Mutating a minibinder against the acetylase RimI

The target was RimI, the ribosomal protein S18 acetylase from Pseudomonadota: MFRCRSTNQPVTPALAMMEIQIATSEDCRAIAELHVQVWQYAYRDILPEQYLASLSVTEREAMWRRVVEGQTAQLLVARIAGGVVGFVAFGTSRDEDASTDRAEIWAIYVNVTFWSMGVGRHLWLQAQQRILAEEYKSVSLWVLAENERALRFYERAGFVVEPQSRKSFELGGTTVEELRYSRGVG

The starting design was an 89-residue minibinder: MDAAAAARISEELAARLWALLETAFRRLVRLRRRAERRGRRRRSRRRRRRLRELRALVRRLFRRLFYGDSPMNVREAIEELEELLRELR

Computed backbone of the complex, before any changes:
């Protein structure tokens, strides 16, 4: 029985039935729907409402389909009772300054109704196992500085902010900041 | 041209952009791995500049495709990727 969220609480029956599998093109619609829904909820106080309302499931589905078919990243899905409840995308770092032995978490999202049940932790642990098996020495990710829930999740997973990594860019007509977090693997 | 035909053309351009982006990314990964295995190789100043430009463009395009923000001139992005890939063949 898996333990969730750095606690000794037992795993719920629904989590015990969770399967984590390599995504196929057939999963990309469900992944896209989850991606949009999570963004609309998680960023509702960070990003403009009209930008979030404009997010397109169809465009996200096309993007994830190309990732899967082109194998530009690995994509895992978490399923409970056949339904996709979360996903993680990871691969070789896309950053200009990365060595070949640095991986990157491109995205990790969990259906909001399954938050705080360990789905994200299990997705991360499965990604970590594959990253280690592919002989990466470190892994990094970018996270919006104002996304406190994500920051706490990554910190509990052992990620540490890289000093001076802060980058600003425009998103939906507002200026946002990202921070790079990283950790060793292995 | 009806709406269905216009949508198909836009989708085809997006698919072409993505294919070029994947090609560029794979090229950059291979070049990075080769440099690390062989040690430093002399390259012209122009080639080093073009590599930096390709890396920056690739990272920028991944970000914009991921966030889906701001209209991107897909045709201009395709042209820029094609030129950089040609010069770095």
């Amino acid at each position: 029985m898996f333990r969730c969220r750095s606690t000794n609480q037992p795993v719920t029956p629904a989590l015990a039935m969770m399967e984590i599998q390599i995504a196929t093109s057939e999963d990309c619609r469900a992944i896209a729907e989850l991606h949009v829904q999570v963004w609309q909820y998680a960023y509702r106080d960070i990003l403009p409402e009209q930008y979030l309302a404009s997010l397109s499931v169809t465009e996200r589905e096309a993007m994830w389909r190309r990732v899967v078919e082109g194998q530009t990243a690995q994509l895992l899905v978490a399923r409970i009772a056949g339904g996709v409840v979360g996903f993680v995308a990871f691969g070789t770092s896309r950053d200009e300054d990365a060595s070949t032995d640095r991986a990157e978490i491109w995205a990790i999202y969990v259906n909001v109704t399954f938050w705080s049940m360990g789905v994200g932790r299990h997705l991360w642990l499965q990604a970590q196992q594959r990253i280690l098996a592919e002989e990466y020495k470190s892994v990094s990710l970018w996270v919006l500085a104002e996304n406190e829930r994500a920051l706490r999740f990554y910190e509990r997973a052992g990620f540490v902010v890289e000093p001076q990594s802060r980058k600003s860019f425009e998103l939906g007509g507002t200026t946002v900041e990202e921070l790079r977090y990283s950790r060793g693997v292995g | 041209m009806d709406a269905a035909a216009a949508a198909r053309i836009s989708e085809e351009l997006a698919a072409r952009l993505w294919a070029l982006l994947e090609t560029a990314f794979r090229r950059l990964v291979r070049l990075r791995r080769r440099a690390e295995r062989r040690g430093r190789r002399r390259r012209s100043r122009r080639r080093r500049r073009r590599l930096r430009e390709l890396r920056a463009l690739v990272r920028r395009l991944f970000r914009r495709l991921f966030y889906g923000d701001s209209p991107m001139n897909v045709r201009e992005a395709i042209e820029e990727l094609e030129e950089l890939l040609r010069e770095l063949r």

Every structure and every effect on binding described here was computed, not measured.

The binder laid two helices against the target. In the first, W18, E22 and R26 met the target's stretch from M63 to T72, F25 rested against its R94 and W106, and R32, R33 and E36 reached the loop around its T100. In the second, R55 and R59 faced the target's acidic D95 and E96, while F62, F66 and Y67 lay against a largely aromatic surface that included its W39, W106 and F169. Each mutant was made from, and compared with, the best design so far, called the template. All mutations refer to binder positions.

1. R59S+Y67R improved the modelled interface and became the template. Binder R59 had formed salt bridges with target D95 and E104, but lay close to the like-charged R94. Serine instead hydrogen-bonded to the R94 backbone, and binder R63 took over the pairing with D95. R67 kept tyrosine's contact with target F169 while giving up W39 and L171. Relief of charge crowding may have helped, though the two mutations shared the result.

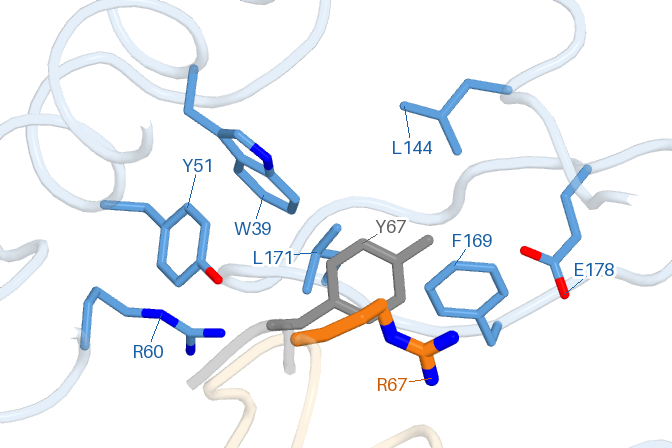
Y67R near target W39, F169, L171 and E178, with the old side chain gray, the new one orange and target residues blue. In every panel, a dashed line is a polar contact in that particular model; the text counts only contacts that most of the models share.

2. A15D+E22L ranked better and was carried forward. Alanine had only grazed target R66, whereas aspartate formed a salt bridge with it. Leucine extended the glutamate's contact with target T72 to R66 and V67. A complementary charge and a better nonpolar fit were both plausible contributors.

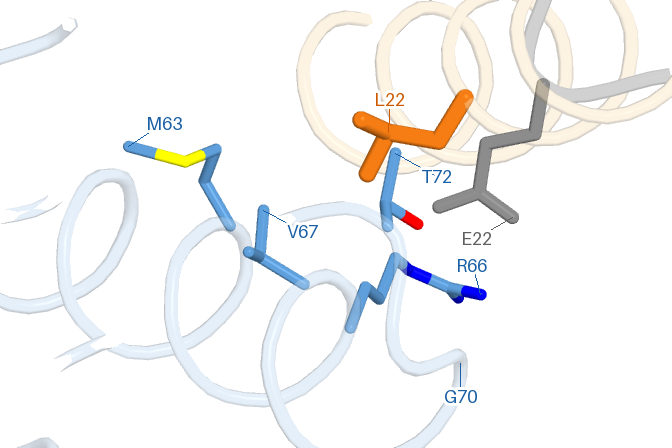
E22L beside target R66, V67 and T72.

3. F25Y+R55V underperformed badly in silico. Binder F25 had nestled among target T72, T92, S93, R94 and W106, and R55 had hydrogen-bonded to the backbone of E96 and A98. Tyrosine added a hydroxyl in close quarters, and valine could not make those bonds. The mutant could not be placed reliably, so either might have been responsible.

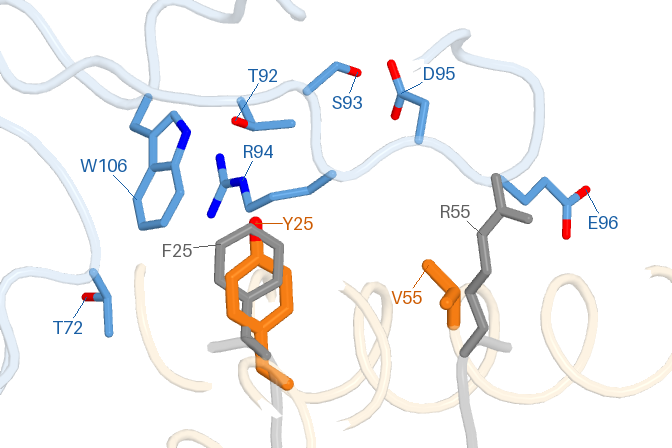
F25Y and R55V with target T72, T92 to E96, and W106.

4. F25W+G68D was expected to reduce affinity sharply. Tryptophan retained target T72, T92 and R94 but lost S93 and W106, suggesting that the larger ring fitted poorly. D68 preserved glycine's backbone bond to target Y51, although a cost from adding a charged side chain to this binder loop could not be excluded.

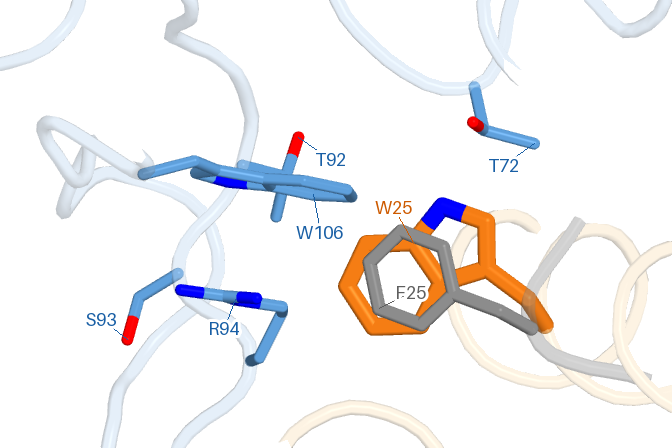
F25W among target T72, T92, S93, R94 and W106.

5. S59R, a single reversion, ranked far worse. Serine had hydrogen-bonded to the backbone of target R94 and E96; with arginine, no dependable binding arrangement emerged. The starting design had accommodated arginine here, so context mattered. Perhaps it now competed with binder R63 for the acidic patch beside target R94.

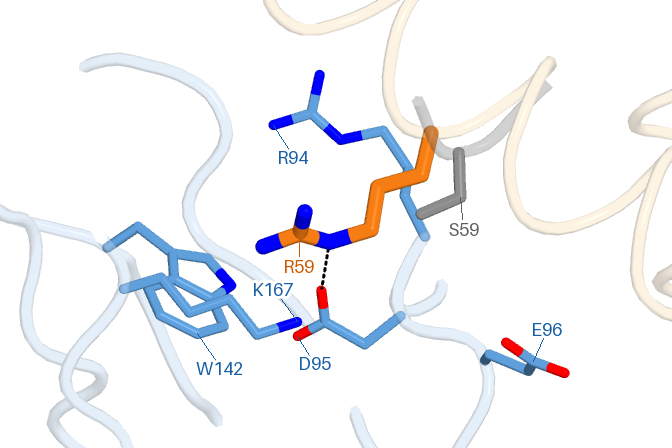
S59R near target R94, D95 and E96.

6. With R26E+S59R+F66Q, the modelled interface deteriorated severely. In the template, binder R26 hydrogen-bonded to target T72, and F66 lay against M63, W64, R94, W106 and A107. The mutant's position was uncertain. Because S59R alone had been so damaging, little could be learned about the charge reversal or the polar glutamine.

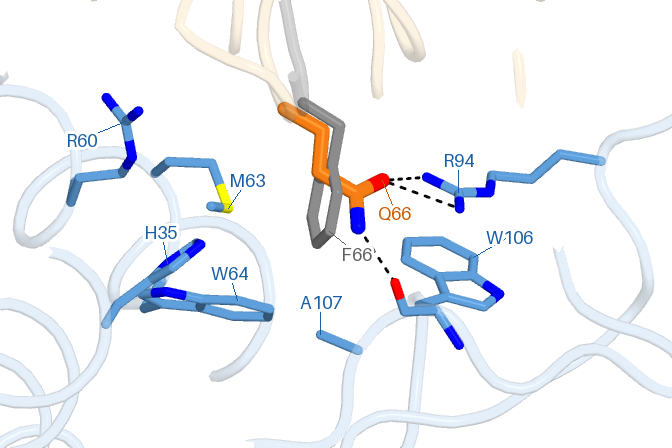
F66Q amid target M63, W64, R94, W106 and A107.

7. E11H+R26K ranked about level with the template, which was retained. Glutamate had merely brushed target S56, and histidine found no lasting partner. Lysine stayed against target T72 and replaced arginine's hydrogen bond to that residue with one to the G70 backbone. Either long, positive side chain seemed to serve at this helix end.

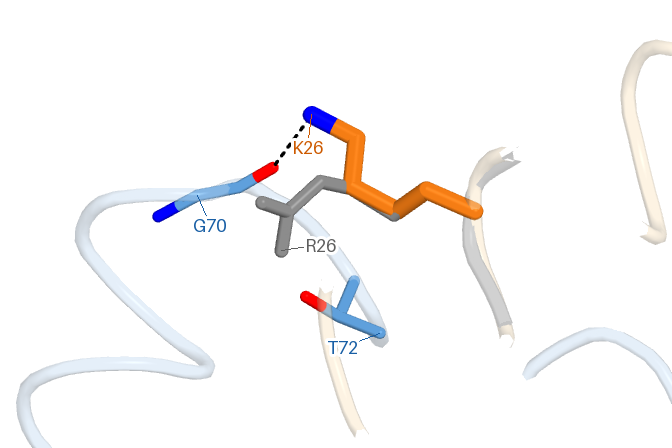
R26K beside target G70 and T72.

8. F66M outperformed the template in silico and replaced it. Methionine kept the backbone bond to target R60 and the contact with W64, but lost the ring's contacts with M63, R94, W106 and A107. Binder A56 newly touched target E96. The contacts did not readily explain the gain; a flexible nonpolar chain may simply have fitted with less strain.

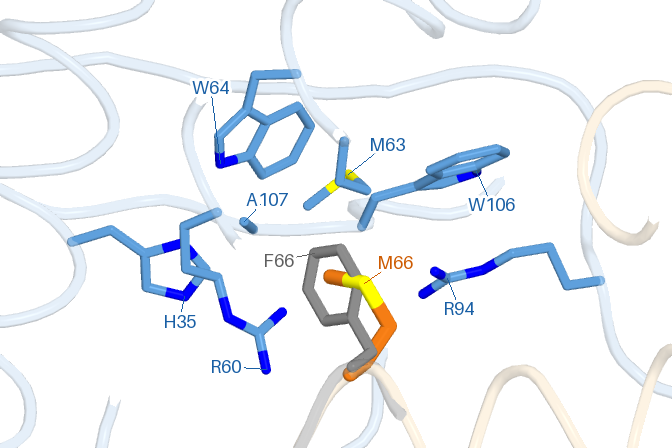
F66M with target R60, M63, W64 and W106.

9. R55L+F62E ranked much worse. Leucine could not reproduce arginine's bonds to the backbone of target E96 and A98. Glutamate put a charge where binder F62 had covered target R94 and W106, and a possible pairing with R94 evidently did not compensate. With no trustworthy model of the complex, the two effects could not be separated.

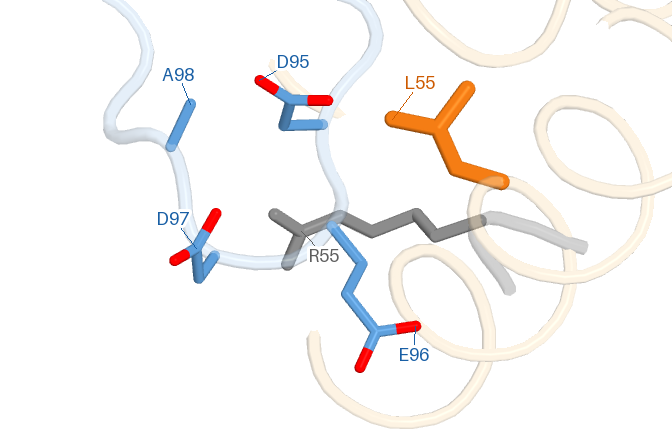
R55L beside the target loop from D95 to A98.

10. W18M+R55T caused a large deterioration of the modelled interface. Methionine still touched target M63 but lost tryptophan's contact and hydrogen bond with E59. Threonine only skimmed target R94, leaving the bonds to E96 and A98 unmade. Both helices had lost a hold, which probably accounted for the decline.

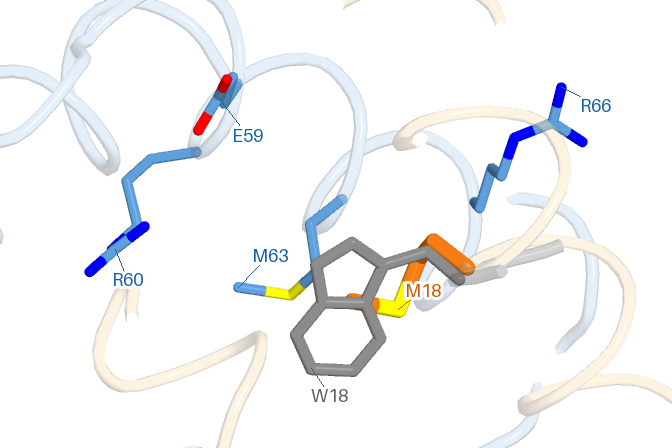
W18M near target E59, M63 and R66.

11. R26E alone was predicted to reduce affinity greatly. Arginine had touched target G70 and hydrogen-bonded to T72, whereas glutamate held no persistent contact. Lysine's earlier tolerance suggested why: a long, positive side chain can donate hydrogen bonds to backbone carbonyls at a helix end, and a carboxylate cannot.

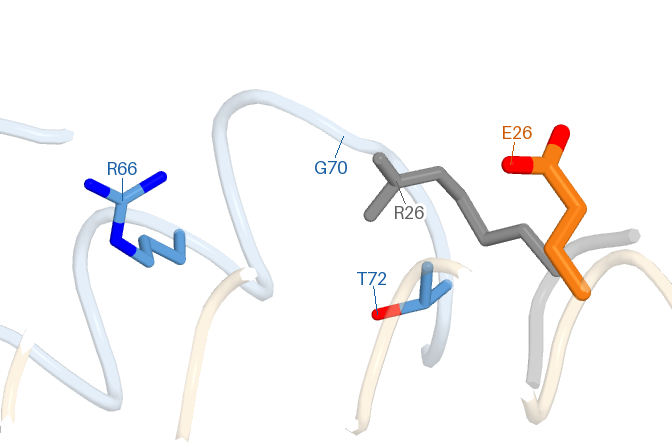
R26E near target R66, G70 and T72.

12. R26E+S59R also underperformed heavily in silico. It removed both the arginine that bonded to target T72 and the serine that fitted against D95 and E96, and no convincing complex was obtained. Each mutation had been harmful separately, and their opposite changes in charge brought no rescue.

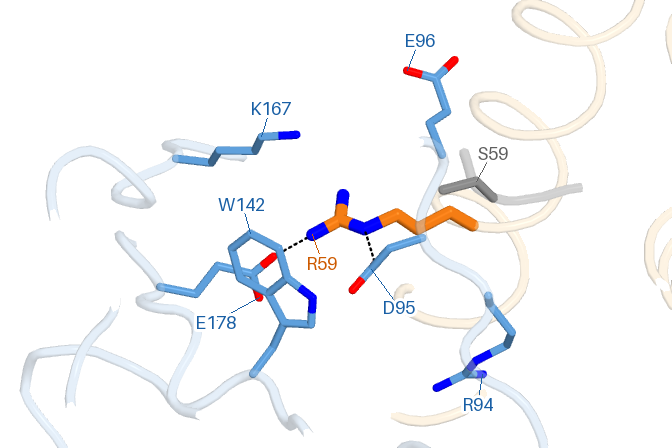
S59R with target R94, D95, E96 and W142.

13. E11F+F62M+L65I was expected to enhance affinity and became the template. Binder E11 had lacked a stable partner, but phenylalanine lay against target T58, E59 and A62. M62 preserved the contacts with target R94 and W106, and I65 the backbone bond to R60. Binder W18 traded its bond to target E59 for one to the M63 backbone. The added surface at F11 was the most visible gain, but was not tested alone.

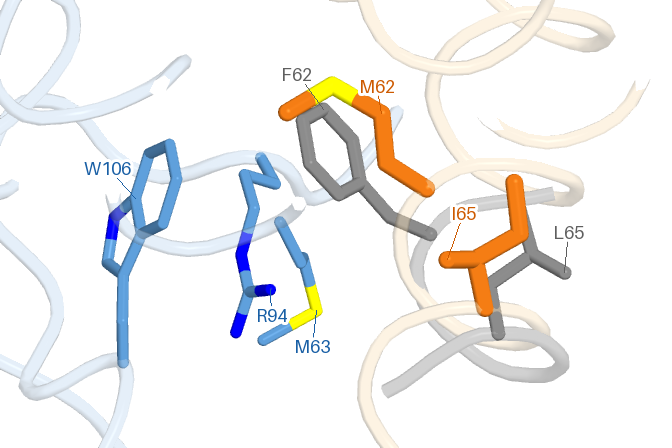
F62M and L65I near target M63, R94 and W106.

14. W18M+R63V ranked far below the template. Tryptophan had spanned target M63, R66 and V67, whereas methionine reached only M63. Valine touched target R94 but gave up arginine's salt bridges with D95 and E104 and its contact with W142. Together these losses apparently outweighed any relief of repulsion from R94.

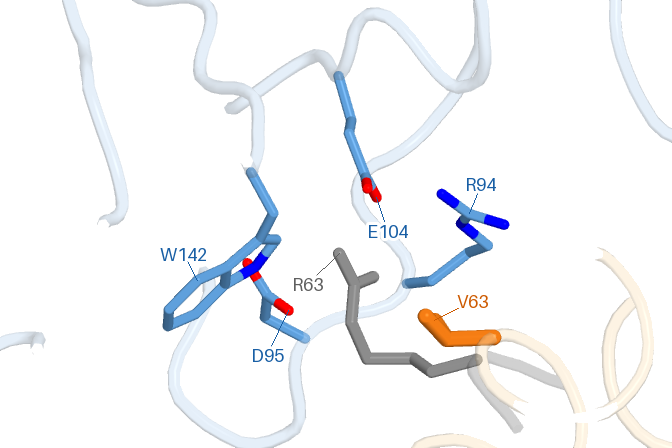
R63V with target R94, D95, E104 and W142.

15. For W18M+M66Q, the modelled interface deteriorated drastically. Besides again removing the tryptophan, this mutant introduced a polar amide where binder M66 had come to rest against target M63, W64 and W106. Burying that amide may have been costly, but the binder's placement was too doubtful to tell.

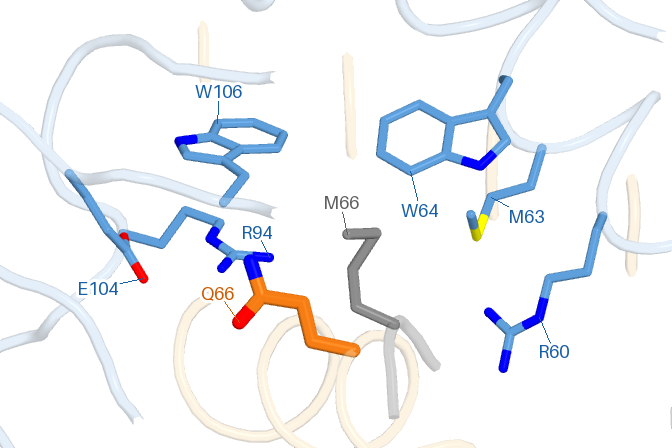
M66Q near target M63, W64 and W106, with the mutant overlaid on the earlier design's pose.

16. R32K left the ranking essentially unchanged and was not adopted. Like arginine, lysine hydrogen-bonded to the backbone of target A98 and lay against T100. Nearby bonds were rearranged, but the two basic residues appeared interchangeable at this loop.

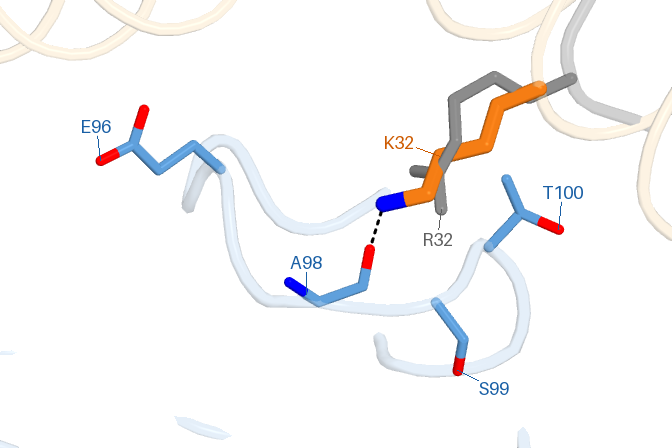
R32K beside target A98, S99 and T100.

17. R55I+M62I was predicted to reduce affinity substantially. I55 lost the backbone bonds to target E96 and A98 and scarcely reached R94. I62 made only glancing contact with target R94 and W106. Short, branched side chains seemed to lack the necessary reach at both sites.

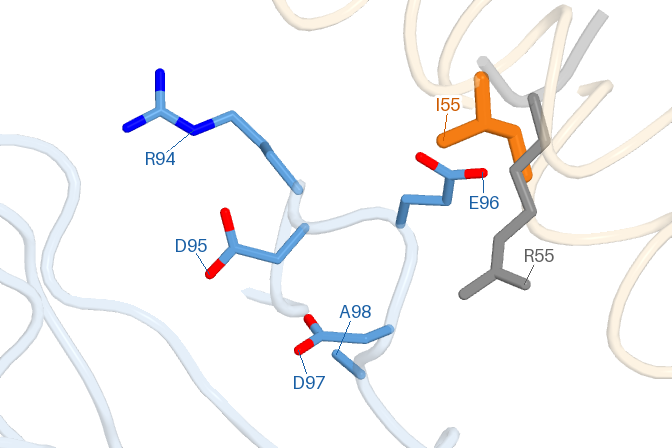
R55I near the target segment from R94 to A98.

18. L22K+R26K underperformed by a wide margin in silico. Leucine had lain against target R66, V67 and T72, and arginine had bonded to T72; the mutant's contacts could not be established. Since R26K had been tolerated earlier, suspicion fell on L22K, which brought a positive charge to a partly nonpolar patch beside target R66.

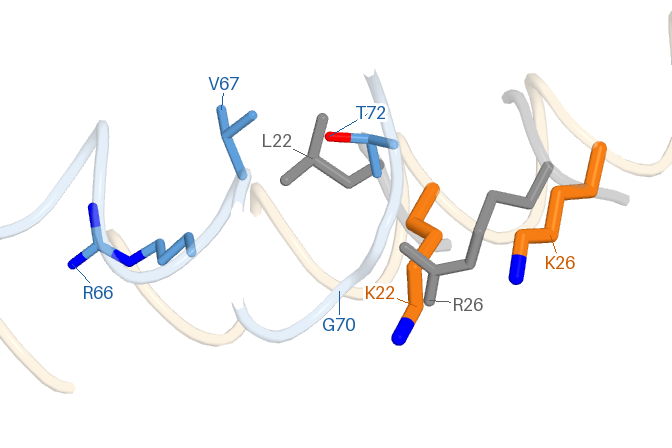
L22K and R26K with target R66, V67, G70 and T72.

The best design overall was mutant 13, which carried E11F+A15D+E22L+R59S+F62M+L65I+F66M+Y67R. It ranked far better than the starting design, and its interface was predicted with confidence. Its sequence was: MDAAAAARISFELADRLWALLLTAFRRLVRLRRRAERRGRRRRSRRRRRRLRELRALVSRLMRRIMRGDSPMNVREAIEELEELLRELR

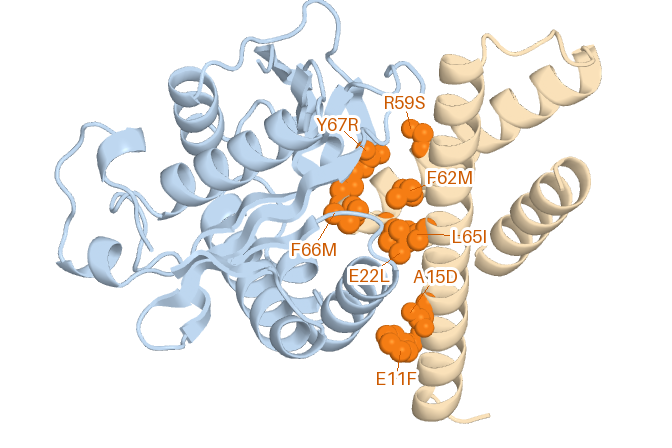
The final complex, with the target pale blue, the binder pale orange and side chains that differ from the start as orange spheres.

Along the target helix from T58 to V67, the predictions favored broad nonpolar coverage by binder F11, W18 and L22, with D15 opposite target R66. Around target R94 and W106, they favored phenylalanine at binder position 25 and flexible methionines at 62 and 66. Target backbone oxygens called for long, basic donors: arginine or lysine at binder positions 26 and 32, and arginine at 55. At the acidic patch of target D95, E96 and E104, they favored a small serine at binder position 59 beside arginine at 63, with binder R67 pairing with target E178 nearby.

The clearest changes to avoid, each tested alone, were glutamate at binder position 26 and a return to arginine at 59. The predictions also disfavored larger rings at 25, shorter side chains at 18, 55 and 63, lysine at 22, glutamate or isoleucine at 62, and glutamine at 66, although these were seen only alongside other mutations.